Substitutions in a minibinder against a Streptomyces AbiEii/AbiGii toxin family protein

The chemical problem at this site was a mixed surface, with aromatic rings to be covered, hydroxyl groups to be paired, and both acidic and basic side chains to be accommodated. The target was a Streptomyces nucleotidyl transferase of the AbiEii/AbiGii toxin family, possibly a single domain of it, and the binder was a helical protein of 91 residues.

Target sequence: MDDLHRQLIRIGLDALAEDYGYALAGGYAVQAHRIVNRVSDDVDLFAPFGRASREMEQAAERITTAYEAAGYTVEQVHLTPTYTRLNVTDAALGAQSKVELVAEFLHHTPVDSDLGPVLHRDDVASGKTSALFTRAEVRDAIDVAG

Starting binder: SRREFQEIAERFLEVVLAALRAGRRDLAREHLRFLNRFDRYVADMGGEEPPGAEDVMEALFRVARELHESGDVSDESIRALEAALEALKNA

This is the structural model for those sequences.
């Protein structure tokens, strides 16, 4: 995990874990559970659907403020009740990362890590398998339509 | 592409409606885990929503919220999904 993503995860979970219920998800949660040892391009933070979908705008504002206070530039690309996409830029290094907030139907309590809470292994595995299957179906439909 | 979004949205709505009409609330909930795929698609295009995306997303979110809060879906919300699907097919 490179230093940028580590820092964005720490700041993000410090801002959102306790007060909004967010936990590390996606590629870095996969890595944290030692399922696949690969670098991810994105930071993904998930919280339970009911709470997160009511508080998405407030959570997005809070994490944006936290990143700006740490010296990053933040662009909010998209915001709905269930999803936020941020582009976070370290201008000094010329580096950028996507940060996503997702309201998700979760079945298990997150587990602790040195970066903060991480989705339970079964929530990571279930989401990974479903995402792979659904992406293949969507891609096939796009290819046929094109 | 707007046509590609429309075809994907129609398929997703049909799958969710089929689950709800069959009384399979568990299956509908599993499909709705992928609600954010449309948001990600829009974000990948720079945040510009295709025509009709807002109505589709509102109808789907309404169903997802009802399933979460009560474990059931109202007839009104099912009709809203049906209306969104019909509007997509006629656009």
């Amino acid at each position: 995990m490179d230093d940028l993503h580590r820092q964005l995860i720490r700041i993000g979970l410090d801002a959102l874990a306790e007060d909004y219920g967010y936990a590390l998800a996606g590629g870095y949660a996969v890595q944290a559970h030692r399922i696949v040892n690969r670098v991810s391009d994105d930071v993904d933070l998930f919280a339970p659907f009911g709470r997160a979908s009511r508080e998405m705008e407030q959570a997005a504002e809070r994490i944006t403020t936290a990143y700006e206070a740490a010296g990053y530039t933040v662009e909010q690309v998209h915001l709905t009740p269930t999803y936020t996409r941020l582009n976070v830029t370290d201008a000094a290094l010329g580096a950028q990362s996507k940060v996503e907030l997702v309201a998700e139907f979760l079945h298990h309590t997150p587990v602790d890590s040195d970066l903060g809470p991480v989705l339970h292994r079964d929530d990571v595995a279930s989401g990974k398998t479903s995402a792979l299957f659904t992406r293949a179906e969507v891609r096939d439909a796009i290819d046929v339509a094109g | 592409s707007r046509r590609e979004f429309q075809e994907i949205a129609e398929r997703f709505l049909e799958v969710v409606l089929a689950a709800l009409r069959a009384g399979r609330r568990d299956l509908a909930r599993e499909h709705l885990r992928f609600l954010n795929r449309f948001d990600r698609y829009v974000a990948d295009m720079g945040g510009e929503e295709p025509p009709g995306a807002e109505d589709v997303m509102e109808a789907l979110f309404r169903v997802a919220r009802e399933l979460h809060e009560s474990g059931d879906v109202s007839d009104e919300s099912i009709r809203a999904l049906e209306a969104a699907l019909e509007a997509l097919k006629n656009a």

All structures and binding effects here are computed estimates that would need experimental testing. Each mutant was made from, and compared with, the best design so far, called the parent sequence. Substituted residues always belong to the binder.

1. F61E put a carboxylate in helix 3, where Phe61 had rested against the target's Phe49, Ser53, Pro81 and Thr82. The substitution was predicted to be strongly affinity-lowering. No reliable binding mode emerged, probably because a largely nonpolar patch had lost its aromatic cover and been offered a charge.

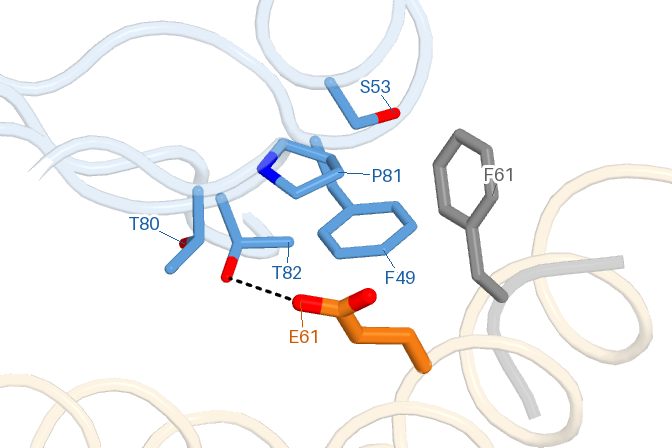
F61E beside target Phe49, Ser53, Pro81 and Thr82, with the old side chain gray, the new one orange and target residues blue. These views use one predicted model apiece and draw its polar contacts as dashes; the text goes by what most predictions agree on, which may be fewer bonds.

2. E30A trimmed Glu30 of helix 2, which had no persistent contact with the target. Afterwards the computed affinity was about the same, and the parent sequence was kept. Alanine found no partner either, and although the binder's Arg65 lost its hydrogen bond to target Ser53, the glutamate appeared dispensable.

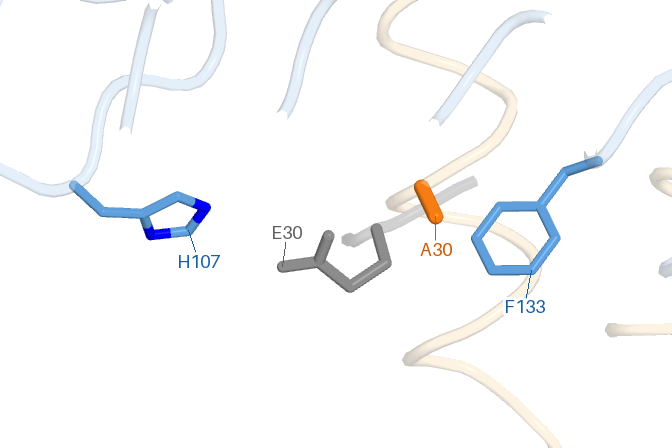
E30A, shown with target His107 and Phe133.

3. R40H replaced a helix 2 arginine that lay against target Tyr83 and formed a salt bridge with Glu100, close to the like charge of Arg85. Against the parent sequence, the mutant ranked far lower for predicted binding. It could not be placed with confidence; histidine, shorter and mostly neutral, presumably could not sustain the salt bridge.

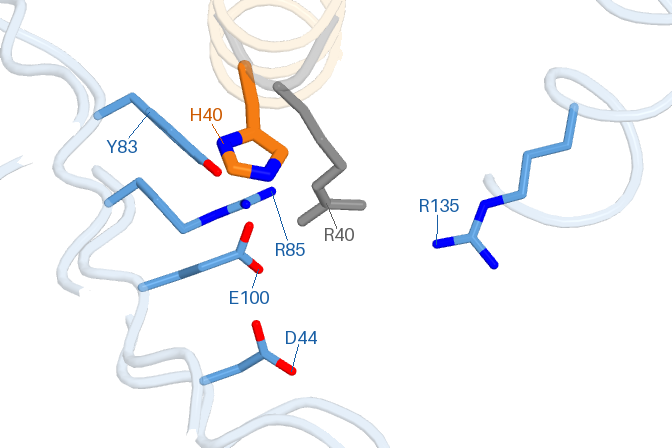
R40H laid onto the earlier design's pose, with target Tyr83, Arg85 and Glu100.

4. R40K/G47F exchanged the same arginine for lysine and enlarged a loop glycine that grazed target Val77. The pair lowered modelled affinity. Lys40 kept the contacts with target Tyr83 and Glu100 but sat near Lys98 as well as Arg85, while Phe47 found no lasting partner. Added repulsion or the loss of a flexible glycine could have been responsible.

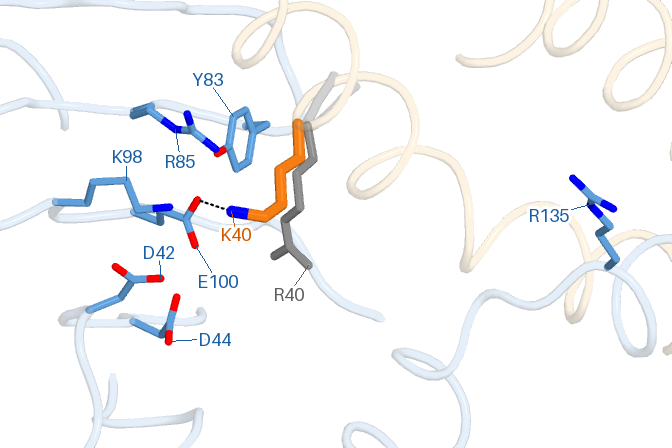
R40K among target Tyr83, Arg85, Lys98 and Glu100.

5. D39F changed a helix 2 aspartate that hydrogen-bonded to the target's His78, Thr80 and Thr82 and touched Tyr83. The prediction classed it as severely weakening binding. No trustworthy complex was obtained, consistent with a bulky ring being unable to fit this polar niche or accept its hydrogen bonds.

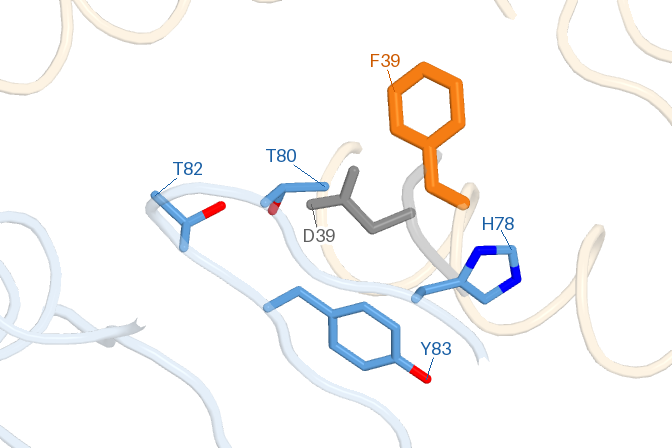
D39F with target His78, Thr80, Thr82 and Tyr83.

6. R33H altered a helix 2 arginine that paired with target Glu104, leaned on Phe105 and hydrogen-bonded to Ser126. After the change, expected affinity was much the same, and the substitution was not retained. The binder shifted, with His33 touching only target Phe105. The arginine's polar contacts seemed either to contribute little or to be offset by the movement.

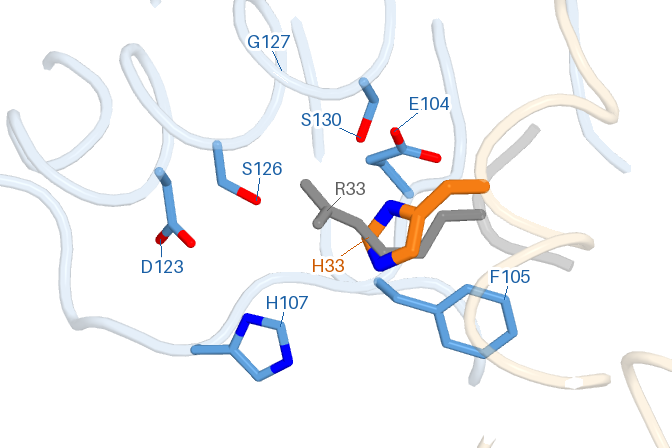
R33H near target Glu104, Phe105 and Ser126.

7. E4R/E30T replaced glutamates in helices 1 and 2, neither in steady contact with the target. This mutant ranked above the parent sequence for predicted binding and took its place. Arg4 brushed target Ile142 and Thr30 settled against Ser130, while the binder's Arg11, Phe12 and Leu27 gained contacts with target Val138, Thr134 and Phe133, respectively. The broader interface probably helped, though neither substitution could be credited alone; merely removing the charge at position 30 had been neutral.

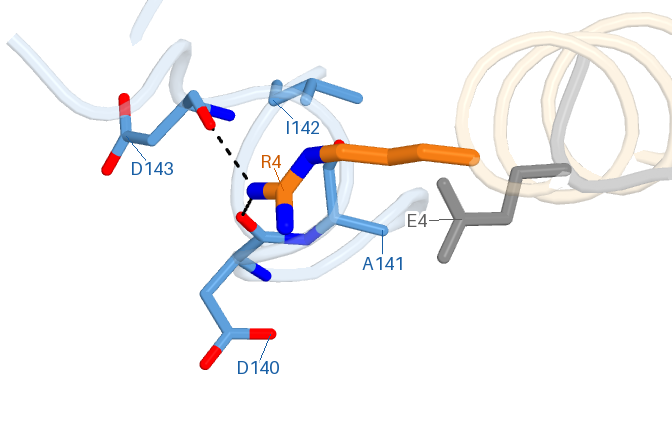
E4R with target Asp140, Ala141, Ile142 and Asp143.

8. F61V/E69Y shrank the ring lying on the target's Phe49 and Pro81 patch and replaced the helix 3 glutamate paired with target Arg54. Relative to the parent sequence, it sharply reduced computed affinity. Val61 only skimmed target Phe49 and Thr82, while Tyr69 hydrogen-bonded to Arg54 and the Gly50 backbone. Lost packing at position 61 would agree with F61E, but the missing salt bridge may also have mattered.

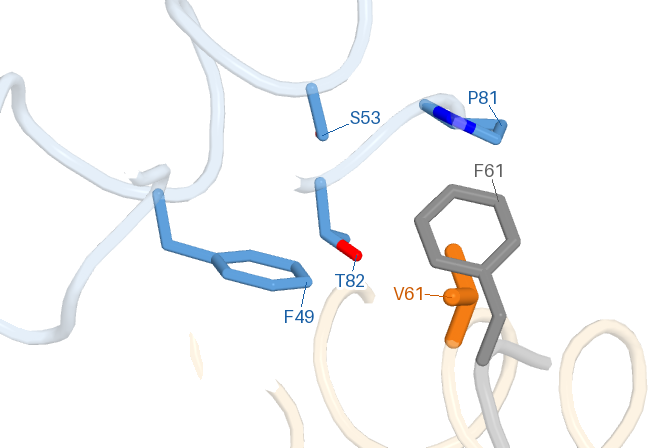
F61V beside target Phe49, Ser53, Pro81 and Thr82.

9. E49M changed a loop glutamate in glancing contact with target His78. It was predicted to be affinity-enhancing and joined the parent sequence. Met49 touched that histidine just as lightly, and the binder's Arg33 stopped packing against target Glu104, so the contacts did not explain the gain.

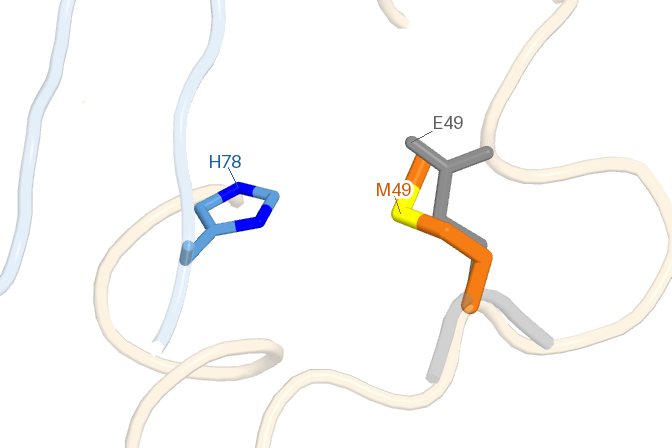
E49M next to target His78.

10. F12L removed a helix 1 ring that rested on the target's Thr134 and Val138. With leucine there, modelled affinity was lower. Leu12 made no stable contact, and the binder's Leu27, Thr30 and His31 lost interactions with target Phe133, Ser130 and Thr134, respectively. The larger ring apparently helped seat this whole flank.

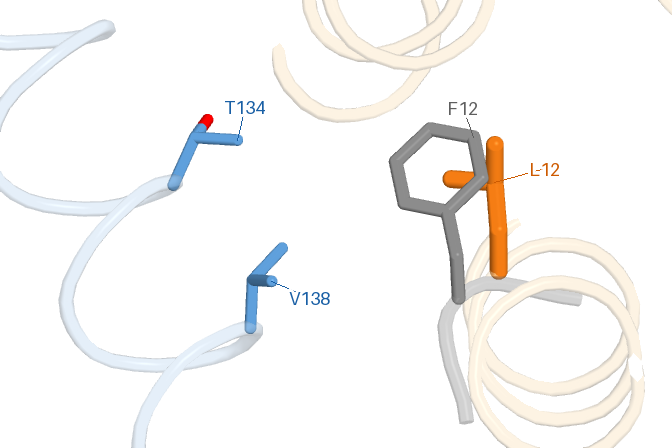
F12L with target Thr134 and Val138.

11. Q6E placed a charge at Gln6 of helix 1, which did not engage the target. The mutant ranked about level with the parent sequence for predicted binding and was set aside. Glu6 was likewise unengaged, as would suit a position outside the interface.

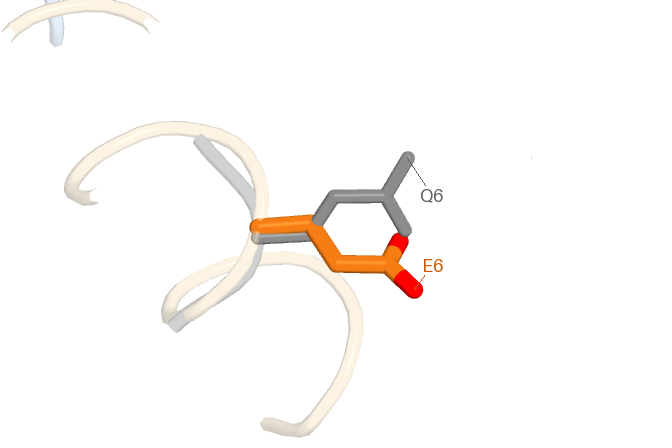
Q6E, with no target residue near enough to draw.

12. H31L replaced a helix 2 histidine that lay on target Phe133 and hydrogen-bonded to Thr134. It raised computed affinity and was carried forward. Leu31 itself had no steady target contact, but the binder moved: Phe12 went from target Thr134 to Ala141, and the binder's Ala28 and Leu32 met target Phe105 and Phe49, respectively. The binder's Arg11 and Leu27 gave up contacts. The benefit was probably indirect, through a seating that better covered the target's aromatic rings.

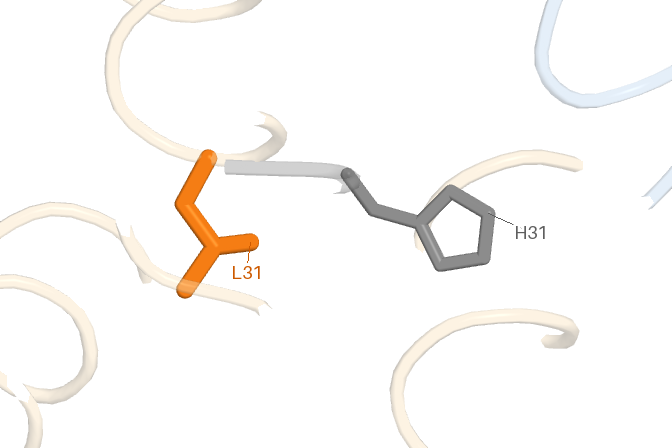
H31L, with the old binder laid onto the new pose and no target residue close enough to show.

13. L35W enlarged a helix 2 leucine that just reached target Thr82. The substitution was predicted to weaken binding greatly. Trp35 pressed against target Phe49 and Thr82, but the binder shifted and its Phe12, Ala28 and Leu32 lost their recently acquired contacts. The indole may have acted as a wedge, costing more than the new contacts repaid.

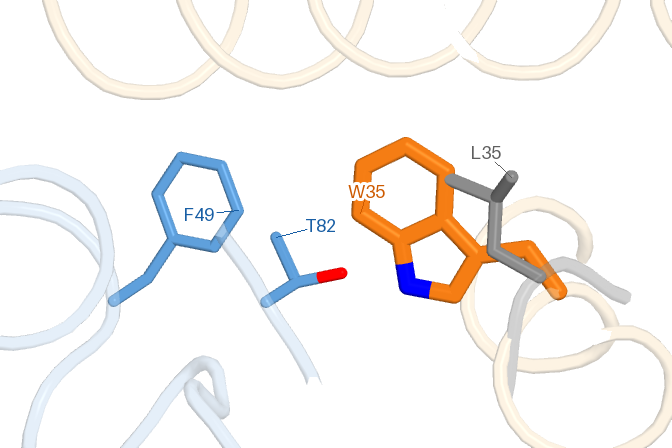
L35W beside target Phe49 and Thr82.

14. M45R introduced a charge at the end of helix 2, where Met45 had no regular target partner. Afterwards expected affinity was essentially unchanged, and the parent sequence stood. The pose moved, but Arg45 also stayed free of the target, which may explain the tolerance.

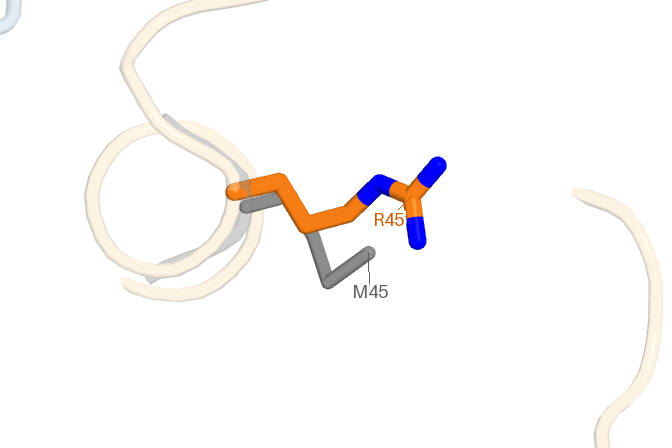
M45R, with no target residue within drawing range.

15. G46I/G47Q gave side chains to adjacent loop glycines, both lightly touching target Val77. The mutant fell far below the parent sequence in predicted binding. Its position on the target was uncertain. Glycine permits backbone angles that other residues resist, so the turn after helix 2 may have been strained, or simply crowded against the target.

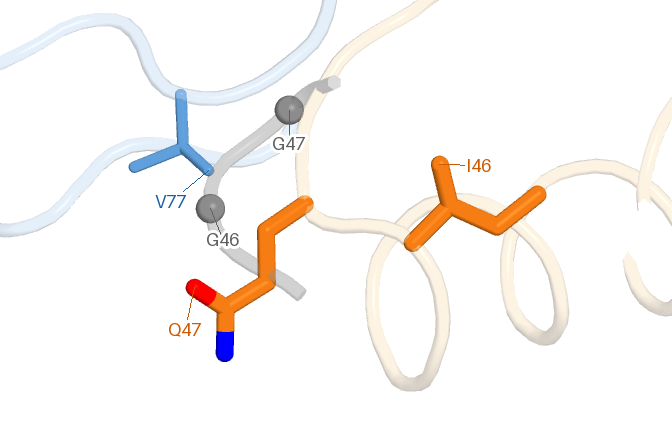
G46I/G47Q near target Val77.

16. H68F/E69L altered neighbours in helix 3: His68 had contacted target Phe49 and Phe105, and Glu69 had paired with target Arg54. Together they cut modelled affinity steeply. Phe68 kept both aromatic partners and added target Gly50, but Leu69 made no lasting contact, and the binder shifted, losing the same Phe12, Ala28 and Leu32 contacts as with L35W. The movement, the broken salt bridge or both could have been the cause.

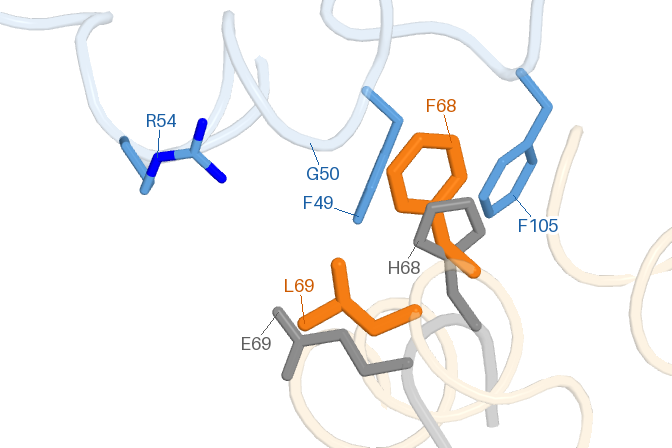
H68F/E69L with target Phe49, Gly50, Arg54 and Phe105.

17. Q6E was made in the current parent sequence, where Gln6 still lacked a target partner. It was predicted to be roughly affinity-preserving and was not adopted. Glu6 again formed no steady contact, suggesting that the position remained outside the interface.

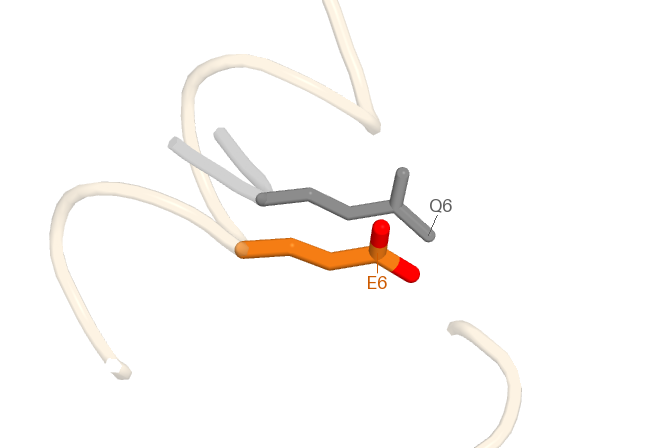
Q6E, without any target residue close enough to appear.

18. R11G/H68F changed a helix 1 arginine that no longer engaged the target, along with the histidine against target Phe49 and Phe105. After both substitutions, computed affinity was far lower. Gly11 had no partner and Phe68 again added target Gly50, while the binder moved and lost its Phe12, Ala28 and Leu32 contacts. The recurrence cast suspicion on H68F, but it was never tested alone, and glycine could also have loosened helix 1.

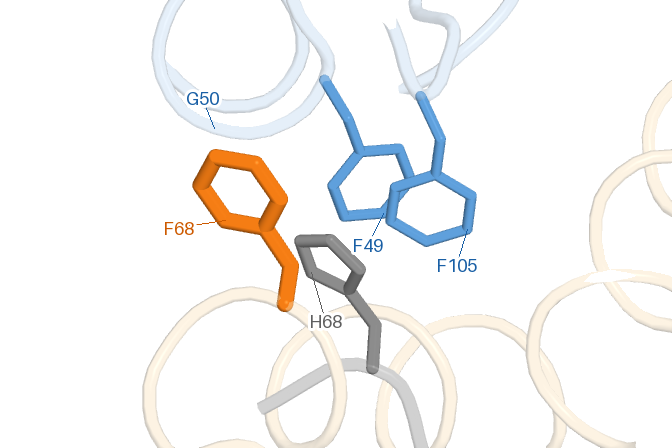
H68F beside target Phe49, Gly50 and Phe105.

The best design was mutant 12, carrying E4R/E30T/H31L/E49M. It ranked far above the starting binder for predicted binding, and its interface was modelled with confidence.

Final binder: SRRRFQEIAERFLEVVLAALRAGRRDLARTLLRFLNRFDRYVADMGGEMPPGAEDVMEALFRVARELHESGDVSDESIRALEAALEALKNA

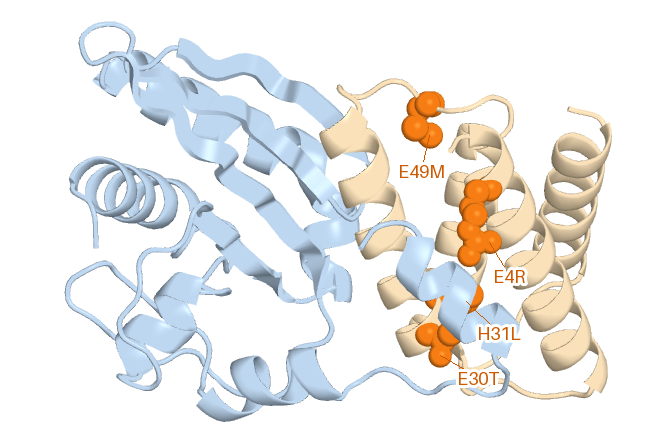
The final complex, with the target pale blue, the binder pale orange and side chains that differ from the start as orange spheres.

The predictions favored a binder that matched polar groups to the target's strands and nonpolar ones to its phenylalanines. On helix 2, that meant a small hydrogen-bond acceptor, Asp39, for target His78 and Thr80, and a long cation, Arg40, for target Tyr83 and Glu100. The binder's Phe61 supplied a full aromatic ring to the target's Phe49 and Pro81 patch, and phenylalanine was preferred to leucine at binder position 12. Leucine at binder position 31 favored a seating in which Ala28 and Leu32 joined His68 over target Phe105 and Phe49. Arg4 with Thr30 was favored as a pair, and Met49 for no evident structural reason.

The predictions argued against bulky rings at binder positions 35 and 39, histidine at 40 and an acid at 61. On the evidence of double mutants only, they also favored keeping the binder's Gly46, Gly47 and His68, and the salt bridge from Glu69 to target Arg54. An extra local contact was a poor trade when it came with the loss of nonpolar packing elsewhere.